# A nanobody against a Pseudomonas LytR/AlgR regulator

The target is a Pseudomonas transcription factor of the LytR/AlgR response regulator family, and the sequence used may cover just one domain. Its site combines largely hydrophobic strands with loops rich in charged residues.

Target sequence: MRQTFQGIPVEQITHFVAEDKYVIAYYADGFLLLRDTIRELETEFSDEFIRTHRKALVRRSLISMFKRRPDDTQAGEVLLLGTENWIPVSRSHSAQIKSAMGA

Starting nanobody: QVQLVESGGGLVQAGGSLRLSCAASGSISSINIMGWYRQAPGKERELVAAIASTGSTDYADSVKGRFTISRDNAKNTVYLQMNSLKPEDTAVYYCNFKKLPPRYADFDSPDYWGKGTPVTVSS

Modelled complex:
């Protein structure tokens, strides 16, 4: 497993979000552009991160709240502890995320 | 709204250089990604290079080592220095701007695109 992304320790990464041609890795003071896919990152870091959406992978230990979307009650968002970021949770991933929070 | 104005395209001999510029104006967020895409006739549009407002960069393999993306955050302007140009670099080059919202509740926010600037590299 990689220990850093562009000099940023992996433990500082809070979540990954896919765009069309690259993945954004977020940390407290900024973000990085990565060539990795969400699938590759999910496989490599499955112990630390969990998929919330086809475009989003979040640090398991930071998931703190689940909130249903006002415009689609079968989808939602999770708040990452220590950030002010709400990350989308797709319909197909909602049960997985709720189960991970109950553990 | 974000408006993008591209400049710097044209005709150049193989081995030559061009510098593209793209100035962004309007509702500019401090957290954003700017970049260059290109589309050749009969091909899909492809990423050439992207640069985050934080300075992190990404390059297509085909241009790595030859092209350099940079930005001036005070002017909201992105630059693409294209060196060692090849005929296969011939394309229309498009500037792209992405806002990164502080709350990521919805993936439907549109990108903003320039009108494109043609680059032709003759052999």
């Amino acid at each position: 497993m990689r220990q850093t992304f562009q000099g940023i320790p992996v433990e500082q990464i809070t979540h990954f979000v896919a765009e069309d041609k690259y993945v954004i890795a977020y940390y407290a003071d900024g973000f990085l552009l990565l060539r990795d896919t969400i699938r590759e990152l999910e496989t490599e870091f499955s112990d630390e991160f969990i998929r919330t959406h086809r475009k989003a992978l979040v640090r398991r230990s930071l998931i703190s709240m689940f909130k249903r979307r006002p415009d689609d009650t079968q989808a939602g968002e999770v708040l990452l502890l220590g950030t002010e970021n709400w990350i989308p949770v797709s319909r197909s991933h909602s049960a997985q995320i709720k189960s991970a929070m109950g553990a | 709204q974000v408006q993008l104005v591209e400049s710097g395209g044209g005709l150049v001999q193989a081995g030559g250089s061009l510098r593209l510029s793209c100035a962004a104006s309007g509702s500019i967020s401090s957290i954003n990604i700017m970049g260059w895409y290109r589309q050749a006739p009969g091909k899909e549009r492809e990423l050439v290079a992207a640069i985050a407002s934080t300075g992190s960069t990404d390059y297509a393999d085909s241009v790595k080592g030859r092209f350099t993306i940079s930005r001036d955050n005070a002017k909201n302007t992105v630059y693409l220095q294209m060196n060692s140009l090849k005929p296969e670099d011939t394309a229309v080059y498009y500037c792209n701007f992405k806002k990164l919202p502080p709350r990521y509740a919805d993936f439907d926010s549109p990108d903003y695109w320039g009108k494109g600037t043609p680059v032709t590299v003759s052999s």

Every structure and binding effect described here is computed, not measured. Residues are numbered sequentially along each chain, and CDR1 to CDR3 are the nanobody's recognition loops. Each candidate makes replacements in the template, the best nanobody so far, and is compared with it.

## CDR3 and CDR1 across the site

Leu100→Tyr alters a CDR3 residue lying against target Ile24 and Phe31. The candidate is predicted to bind worse. No reliable pose emerges, so it is only an inference that the larger ring fits this hydrophobic patch poorly.

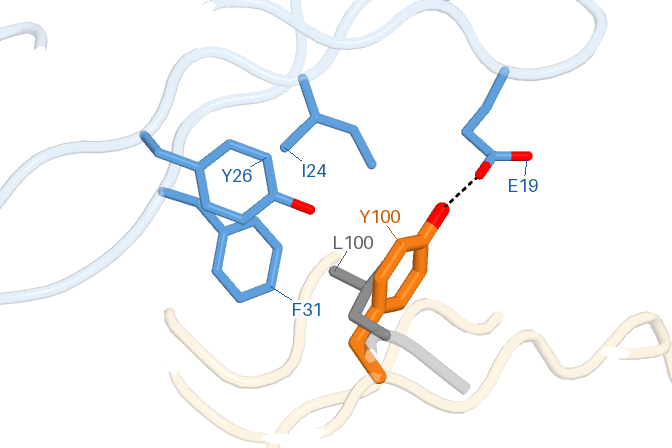
Leu100→Tyr, with the old side chain gray, the new one orange, and target Glu19, Ile24, Tyr26 and Phe31 blue. Each close-up shows one of several predicted models, with close polar atoms joined by dashes; the text follows the consensus of the predictions, so the two can differ.

Phe107→Leu replaces a CDR3 ring that touches target His53, Lys55 and Pro88. Computed binding goes up, and this becomes the template. Leucine keeps those partners, adds target Val17 and hydrogen-bonds to Lys55 through its backbone. Binder Ser109 gains a hydrogen bond to target Glu19, although binder Arg103 and Tyr104 lose some contacts. The smaller side chain may let the loop settle better.

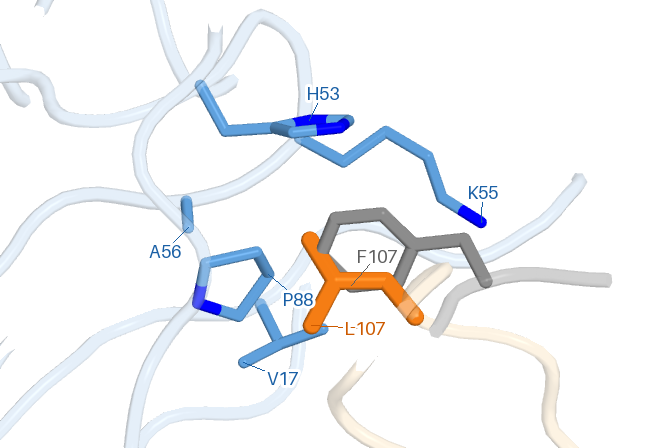
Phe107→Leu among target Val17, His53, Lys55 and Pro88.

In CDR1, Ile31→Arg changes a residue resting on target Phe31. Predicted binding is about the same, and the template keeps isoleucine. Arginine touches the same ring, probably through its hydrocarbon stem.

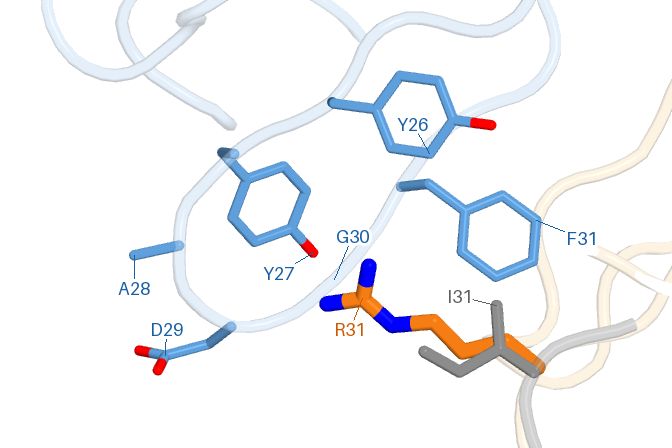
Ile31→Arg near target Tyr26, Asp29 and Phe31.

Leu107→Asp puts a charge where leucine meets target Val17, His53, Lys55 and Pro88. The calculation disfavors it. Aspartate holds no lasting contact, and binder Lys98 loses a salt bridge to target Glu19. Despite the nearby target lysine, this spot seems to need hydrophobic packing.

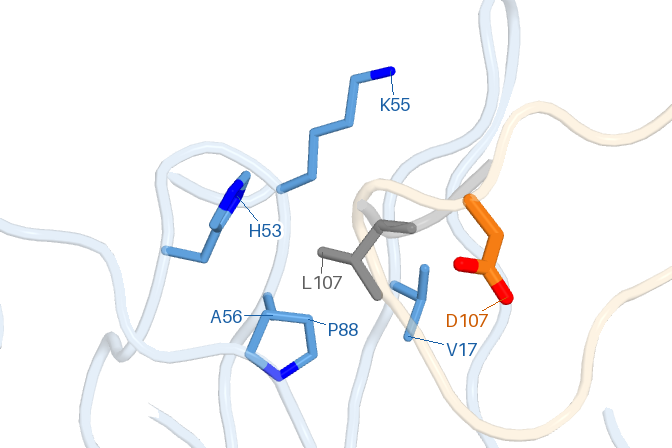
Leu107→Asp with target Val17, His53, Lys55 and Pro88.

Ser109→Gly removes the CDR3 serine that hydrogen-bonds to target Glu19. Computed binding goes down. That bond disappears, as does the one from binder Leu107 to target Lys55, while binder Ala105 gains a backbone bond to target Trp86. Glycine's flexibility may compound the loss of the hydroxyl.

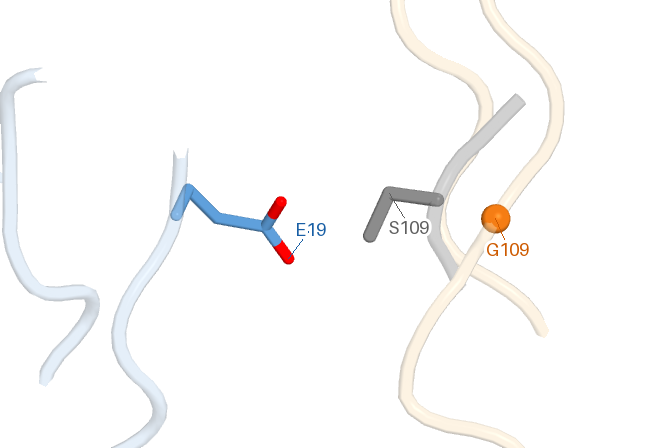
Ser109→Gly beside target Glu19.

## CDR2 and the middle of CDR3

Thr54→Asp changes a CDR2 residue that both leans on target Phe31 and hydrogen-bonds to its backbone. The replacement is predicted to be severely damaging, and the nanobody cannot be placed with confidence. A plausible reason is that aspartate lacks threonine's hydrogen-bond donor and methyl group, and its charge is costly to bury.

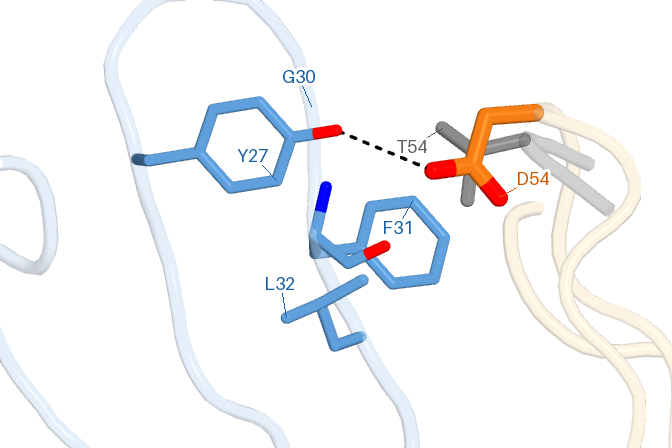
Thr54→Asp near target Gly30, Phe31 and Leu32.

Pro102→Phe enlarges a CDR3 residue that only grazes target Val17 and Tyr26. It is predicted to diminish binding. The ring merely brushes target Asn85, so the loop may give up proline's rigidity for little return.

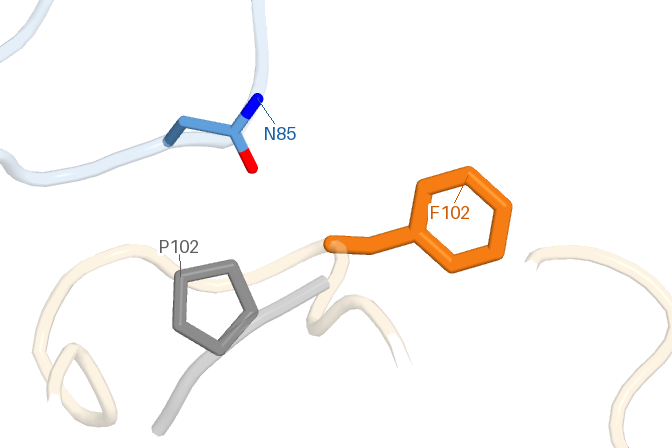
Pro102→Phe near target Asn85, with the old binder laid onto the new pose.

Ala50→Leu adds bulk where CDR2 meets target Tyr22. This candidate is predicted to bind worse. Leucine also reaches target Leu33, but binder Ser56 loses its packing on target Leu32 and its bond to the Leu33 backbone, and binder Ser109 releases target Glu19. The extra volume may wedge the surfaces apart.

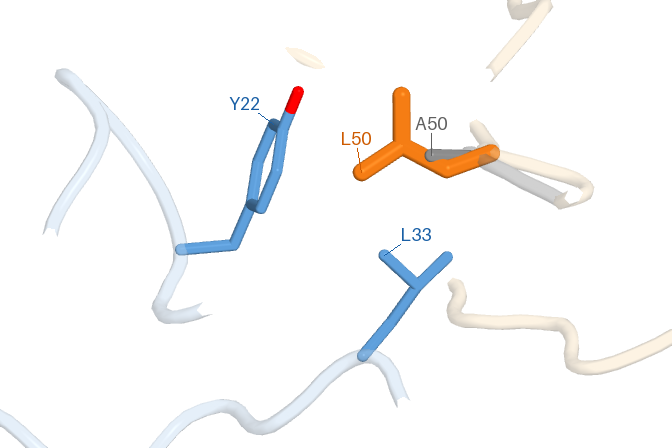
Ala50→Leu with target Tyr22 and Leu33.

Ala52→Pro/Pro102→Gln changes a CDR2 alanine nestled against target Phe31 and Leu33, along with the proline near target Val17 and Tyr26. Computed binding falls sharply, leaving no dependable pose. The new proline could distort CDR2, but the two effects cannot be separated.

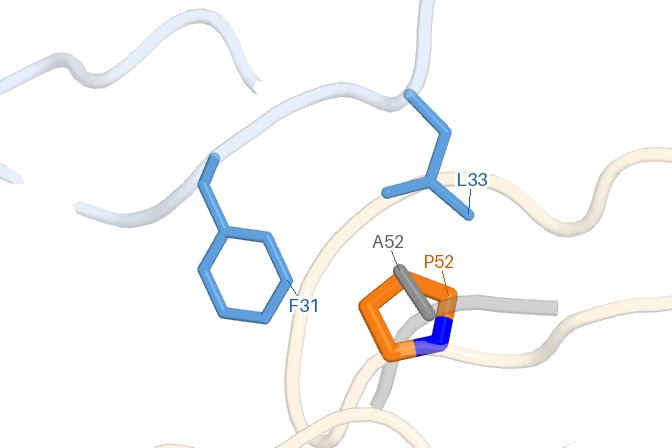
Ala52→Pro beside target Phe31 and Leu33.

Leu100→Trp/Tyr104→Gln alters the leucine on target Ile24 and Phe31 and the tyrosine on target Trp86 and Ile87. The pair is strongly disfavored by the calculation, and its placement is uncertain. Crowding at binder position 100 would fit the earlier tyrosine result, though either replacement could be responsible.

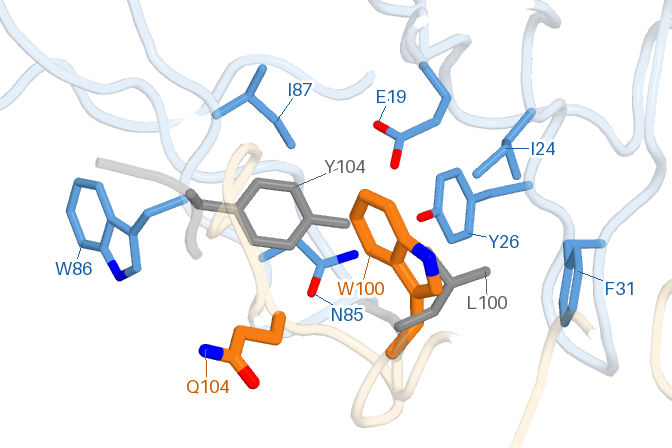
Leu100→Trp/Tyr104→Gln with target Ile24, Phe31, Trp86 and Ile87.

## CDR1 and the CDR3 flank

Ile31→Lys revisits the CDR1 contact with target Phe31. It is predicted to boost binding and joins Leu107 in the template. Lysine rests on the same ring as isoleucine and arginine do, so the contacts do not explain its advantage.

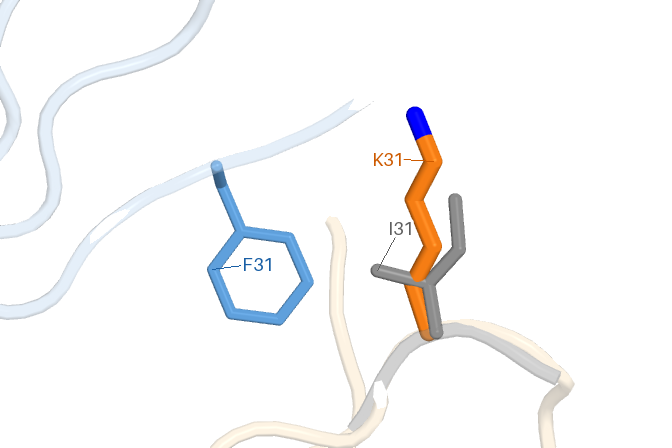
Ile31→Lys beside target Phe31.

Tyr104→Ser removes a ring that now lies against target Glu77 and Trp86. The replacement is predicted to be tolerated, with no clear change, and is not carried forward. Serine only skims Trp86, and binder Asp58 loses contact with target Leu33. Binder Ala105 now meets Trp86, perhaps compensating.

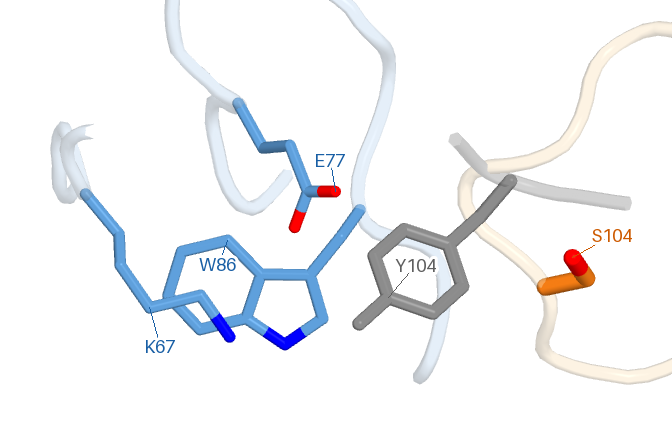
Tyr104→Ser near target Lys67, Glu77 and Trp86.

Leu107→Tyr puts a ring back at the contact with target Val17, His53, Lys55 and Pro88. The candidate is predicted to bind far worse. Only the Val17 and Pro88 contacts survive, and binder Ser109 loses its bond to target Glu19. Tyrosine is probably too long and polar to sit where leucine, and less favorably phenylalanine, can.

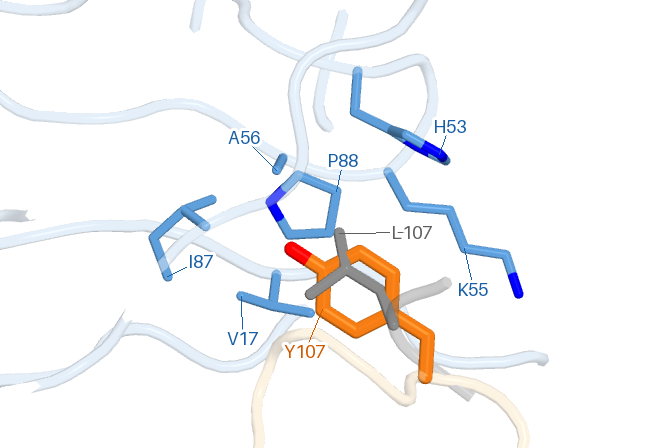
Leu107→Tyr among target Val17, His53, Lys55 and Pro88.

Leu107→Gly strips the side chain from that same target patch. Computed binding drops. Glycine makes no persistent contact, and binder Asp58 and Tyr104 part from target Leu33 and Glu77, respectively. Shrinking this residue apparently helps only while enough hydrocarbon remains to fill the space.

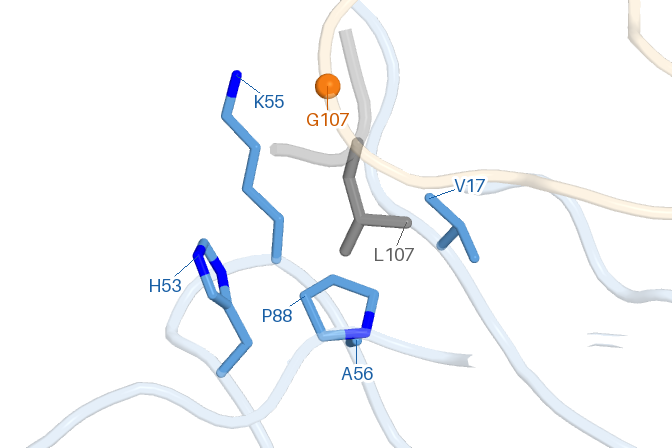
Leu107→Gly with target Val17, His53, Lys55 and Pro88.

## Around target Tyr22 and Leu33

Thr57→Ile/Lys98→Trp changes a CDR2 residue in glancing contact with target Leu33 and a CDR3 lysine against target Glu19 and Tyr22. Together they are predicted to diminish binding greatly. Isoleucine finds no stable partner, and tryptophan keeps only Glu19. Other contacts shift, with binder Leu107 losing its bond to target Lys55. Tryptophan may displace CDR3, but neither replacement is tested alone.

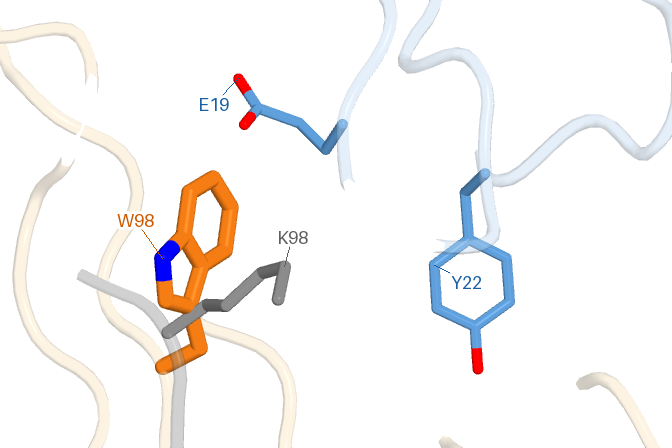
Lys98→Trp beside target Glu19 and Tyr22.

Ala52→Tyr swaps the methyl group touching target Phe31 and Leu33 for a large ring. Computed binding goes down steeply, and no trustworthy pose is found. Most likely, CDR2 lies too close to the target here to admit such bulk.

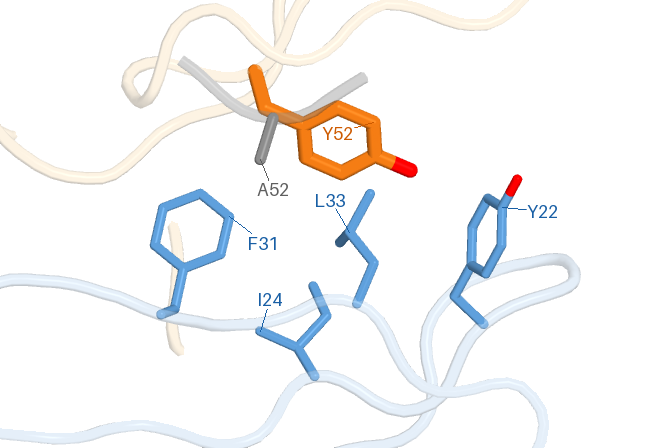
Ala52→Tyr with target Tyr22, Ile24, Phe31 and Leu33.

Asp58→Glu/Asp108→Leu changes two salt-bridging residues: CDR2's Asp58 pairs with target Arg35 and touches Leu33, while CDR3's Asp108 pairs with target Lys55. The calculation favors this candidate, which becomes the template. Glu58 lies along target Leu33, Leu34 and Arg35 and hydrogen-bonds to the Arg35 backbone, while Leu108 has no consistent contact. Glutamate's longer reach may help offset the lost salt bridges, but the gain belongs to the pair.

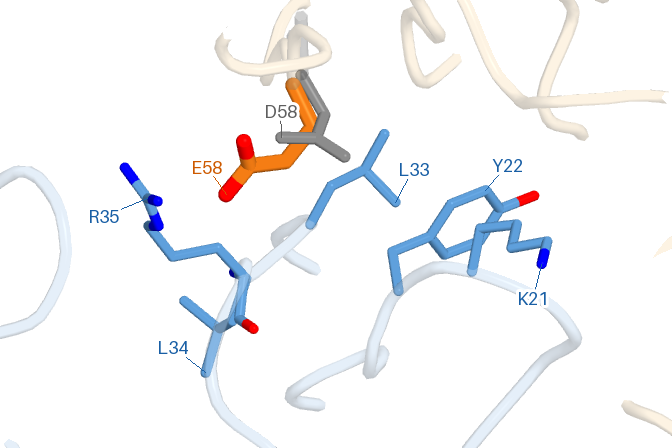
Asp58→Glu alongside target Leu33, Leu34 and Arg35.

## CDR3 from target Glu19 to Pro88

Lys98→Tyr replaces a lysine now resting on target Tyr22. It is predicted to be highly damaging. Tyrosine touches and hydrogen-bonds to target Glu19, which loses its bond to binder Ser109. Binder Leu100 trades target Ile24 for Tyr26, and binder Arg103 gains a salt bridge to target Glu77. The new contacts seem to come at the cost of a better loop arrangement.

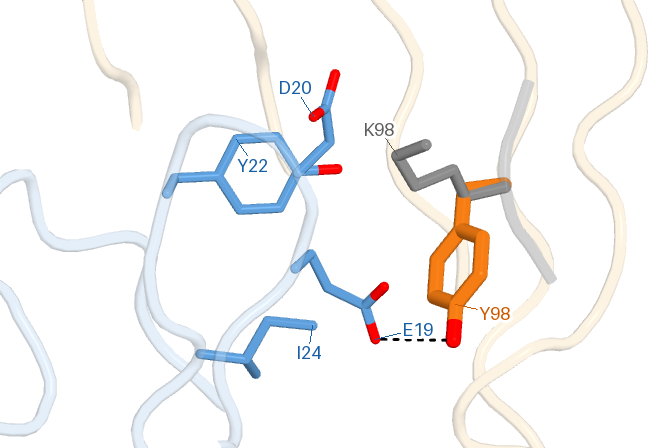
Lys98→Tyr near target Glu19, Tyr22 and Ile24.

Tyr104→Trp enlarges the ring currently against target Glu77 and Pro88. The candidate is predicted to bind much worse. Tryptophan meets target Val17 instead, while binder Leu100 and Ser109 lose target Ile24 and Glu19, respectively. Since serine is tolerated in an earlier template, excess bulk is the likely problem.

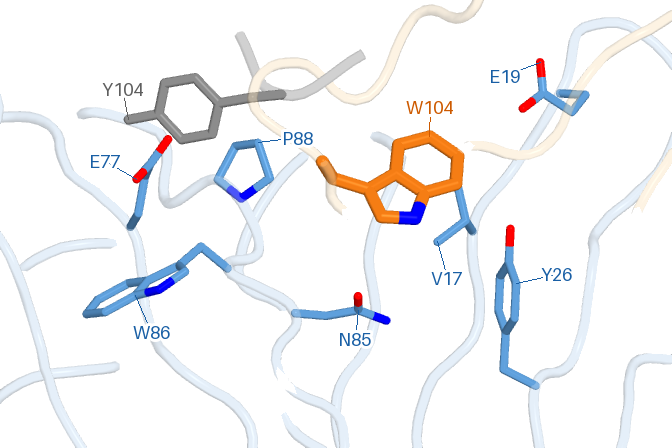
Tyr104→Trp among target Val17, Glu77, Trp86 and Pro88.

## The interface as a whole

The best design carries Ile31→Lys/Asp58→Glu/Phe107→Leu/Asp108→Leu. It is predicted to bind far better than the starting nanobody, with moderate confidence in the modelled interface.

Final nanobody: QVQLVESGGGLVQAGGSLRLSCAASGSISSKNIMGWYRQAPGKERELVAAIASTGSTEYADSVKGRFTISRDNAKNTVYLQMNSLKPEDTAVYYCNFKKLPPRYADLLSPDYWGKGTPVTVSS

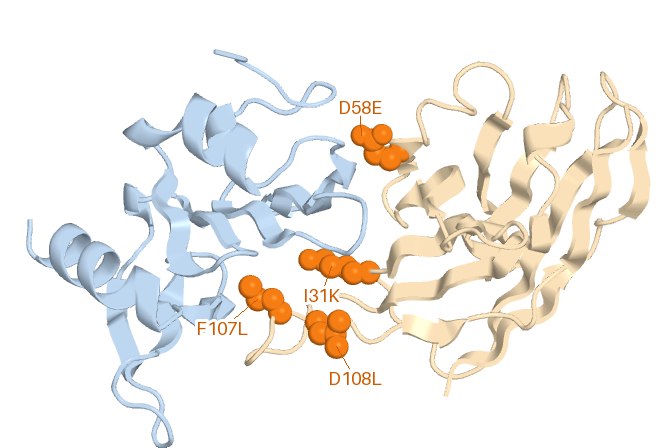
The final complex, with the target pale blue, the binder pale orange and side chains that differ from the start as orange spheres.

The predictions favor a close-fitting CDR2 along target Phe31 to Leu33, with small residues at binder positions 50 and 52 and hydrogen bonds from Thr54 and Ser56. They also favor lysine at 31 and, as a pair, glutamate at 58 with leucine at 108.

In CDR3, they favor medium-sized hydrophobic side chains: Leu100 on target Ile24 and Phe31, and Leu107 against target His53, Lys55 and Pro88. Binder Lys98 and Pro102 are best kept, as is Ser109, whose bond to target Glu19 vanishes in several disfavored candidates. The replacements to avoid are aspartate at 54 or 107, glycine at 107 or 109, and added bulk at 50, 52, 98, 100, 104 or 107, even when it brings a new contact.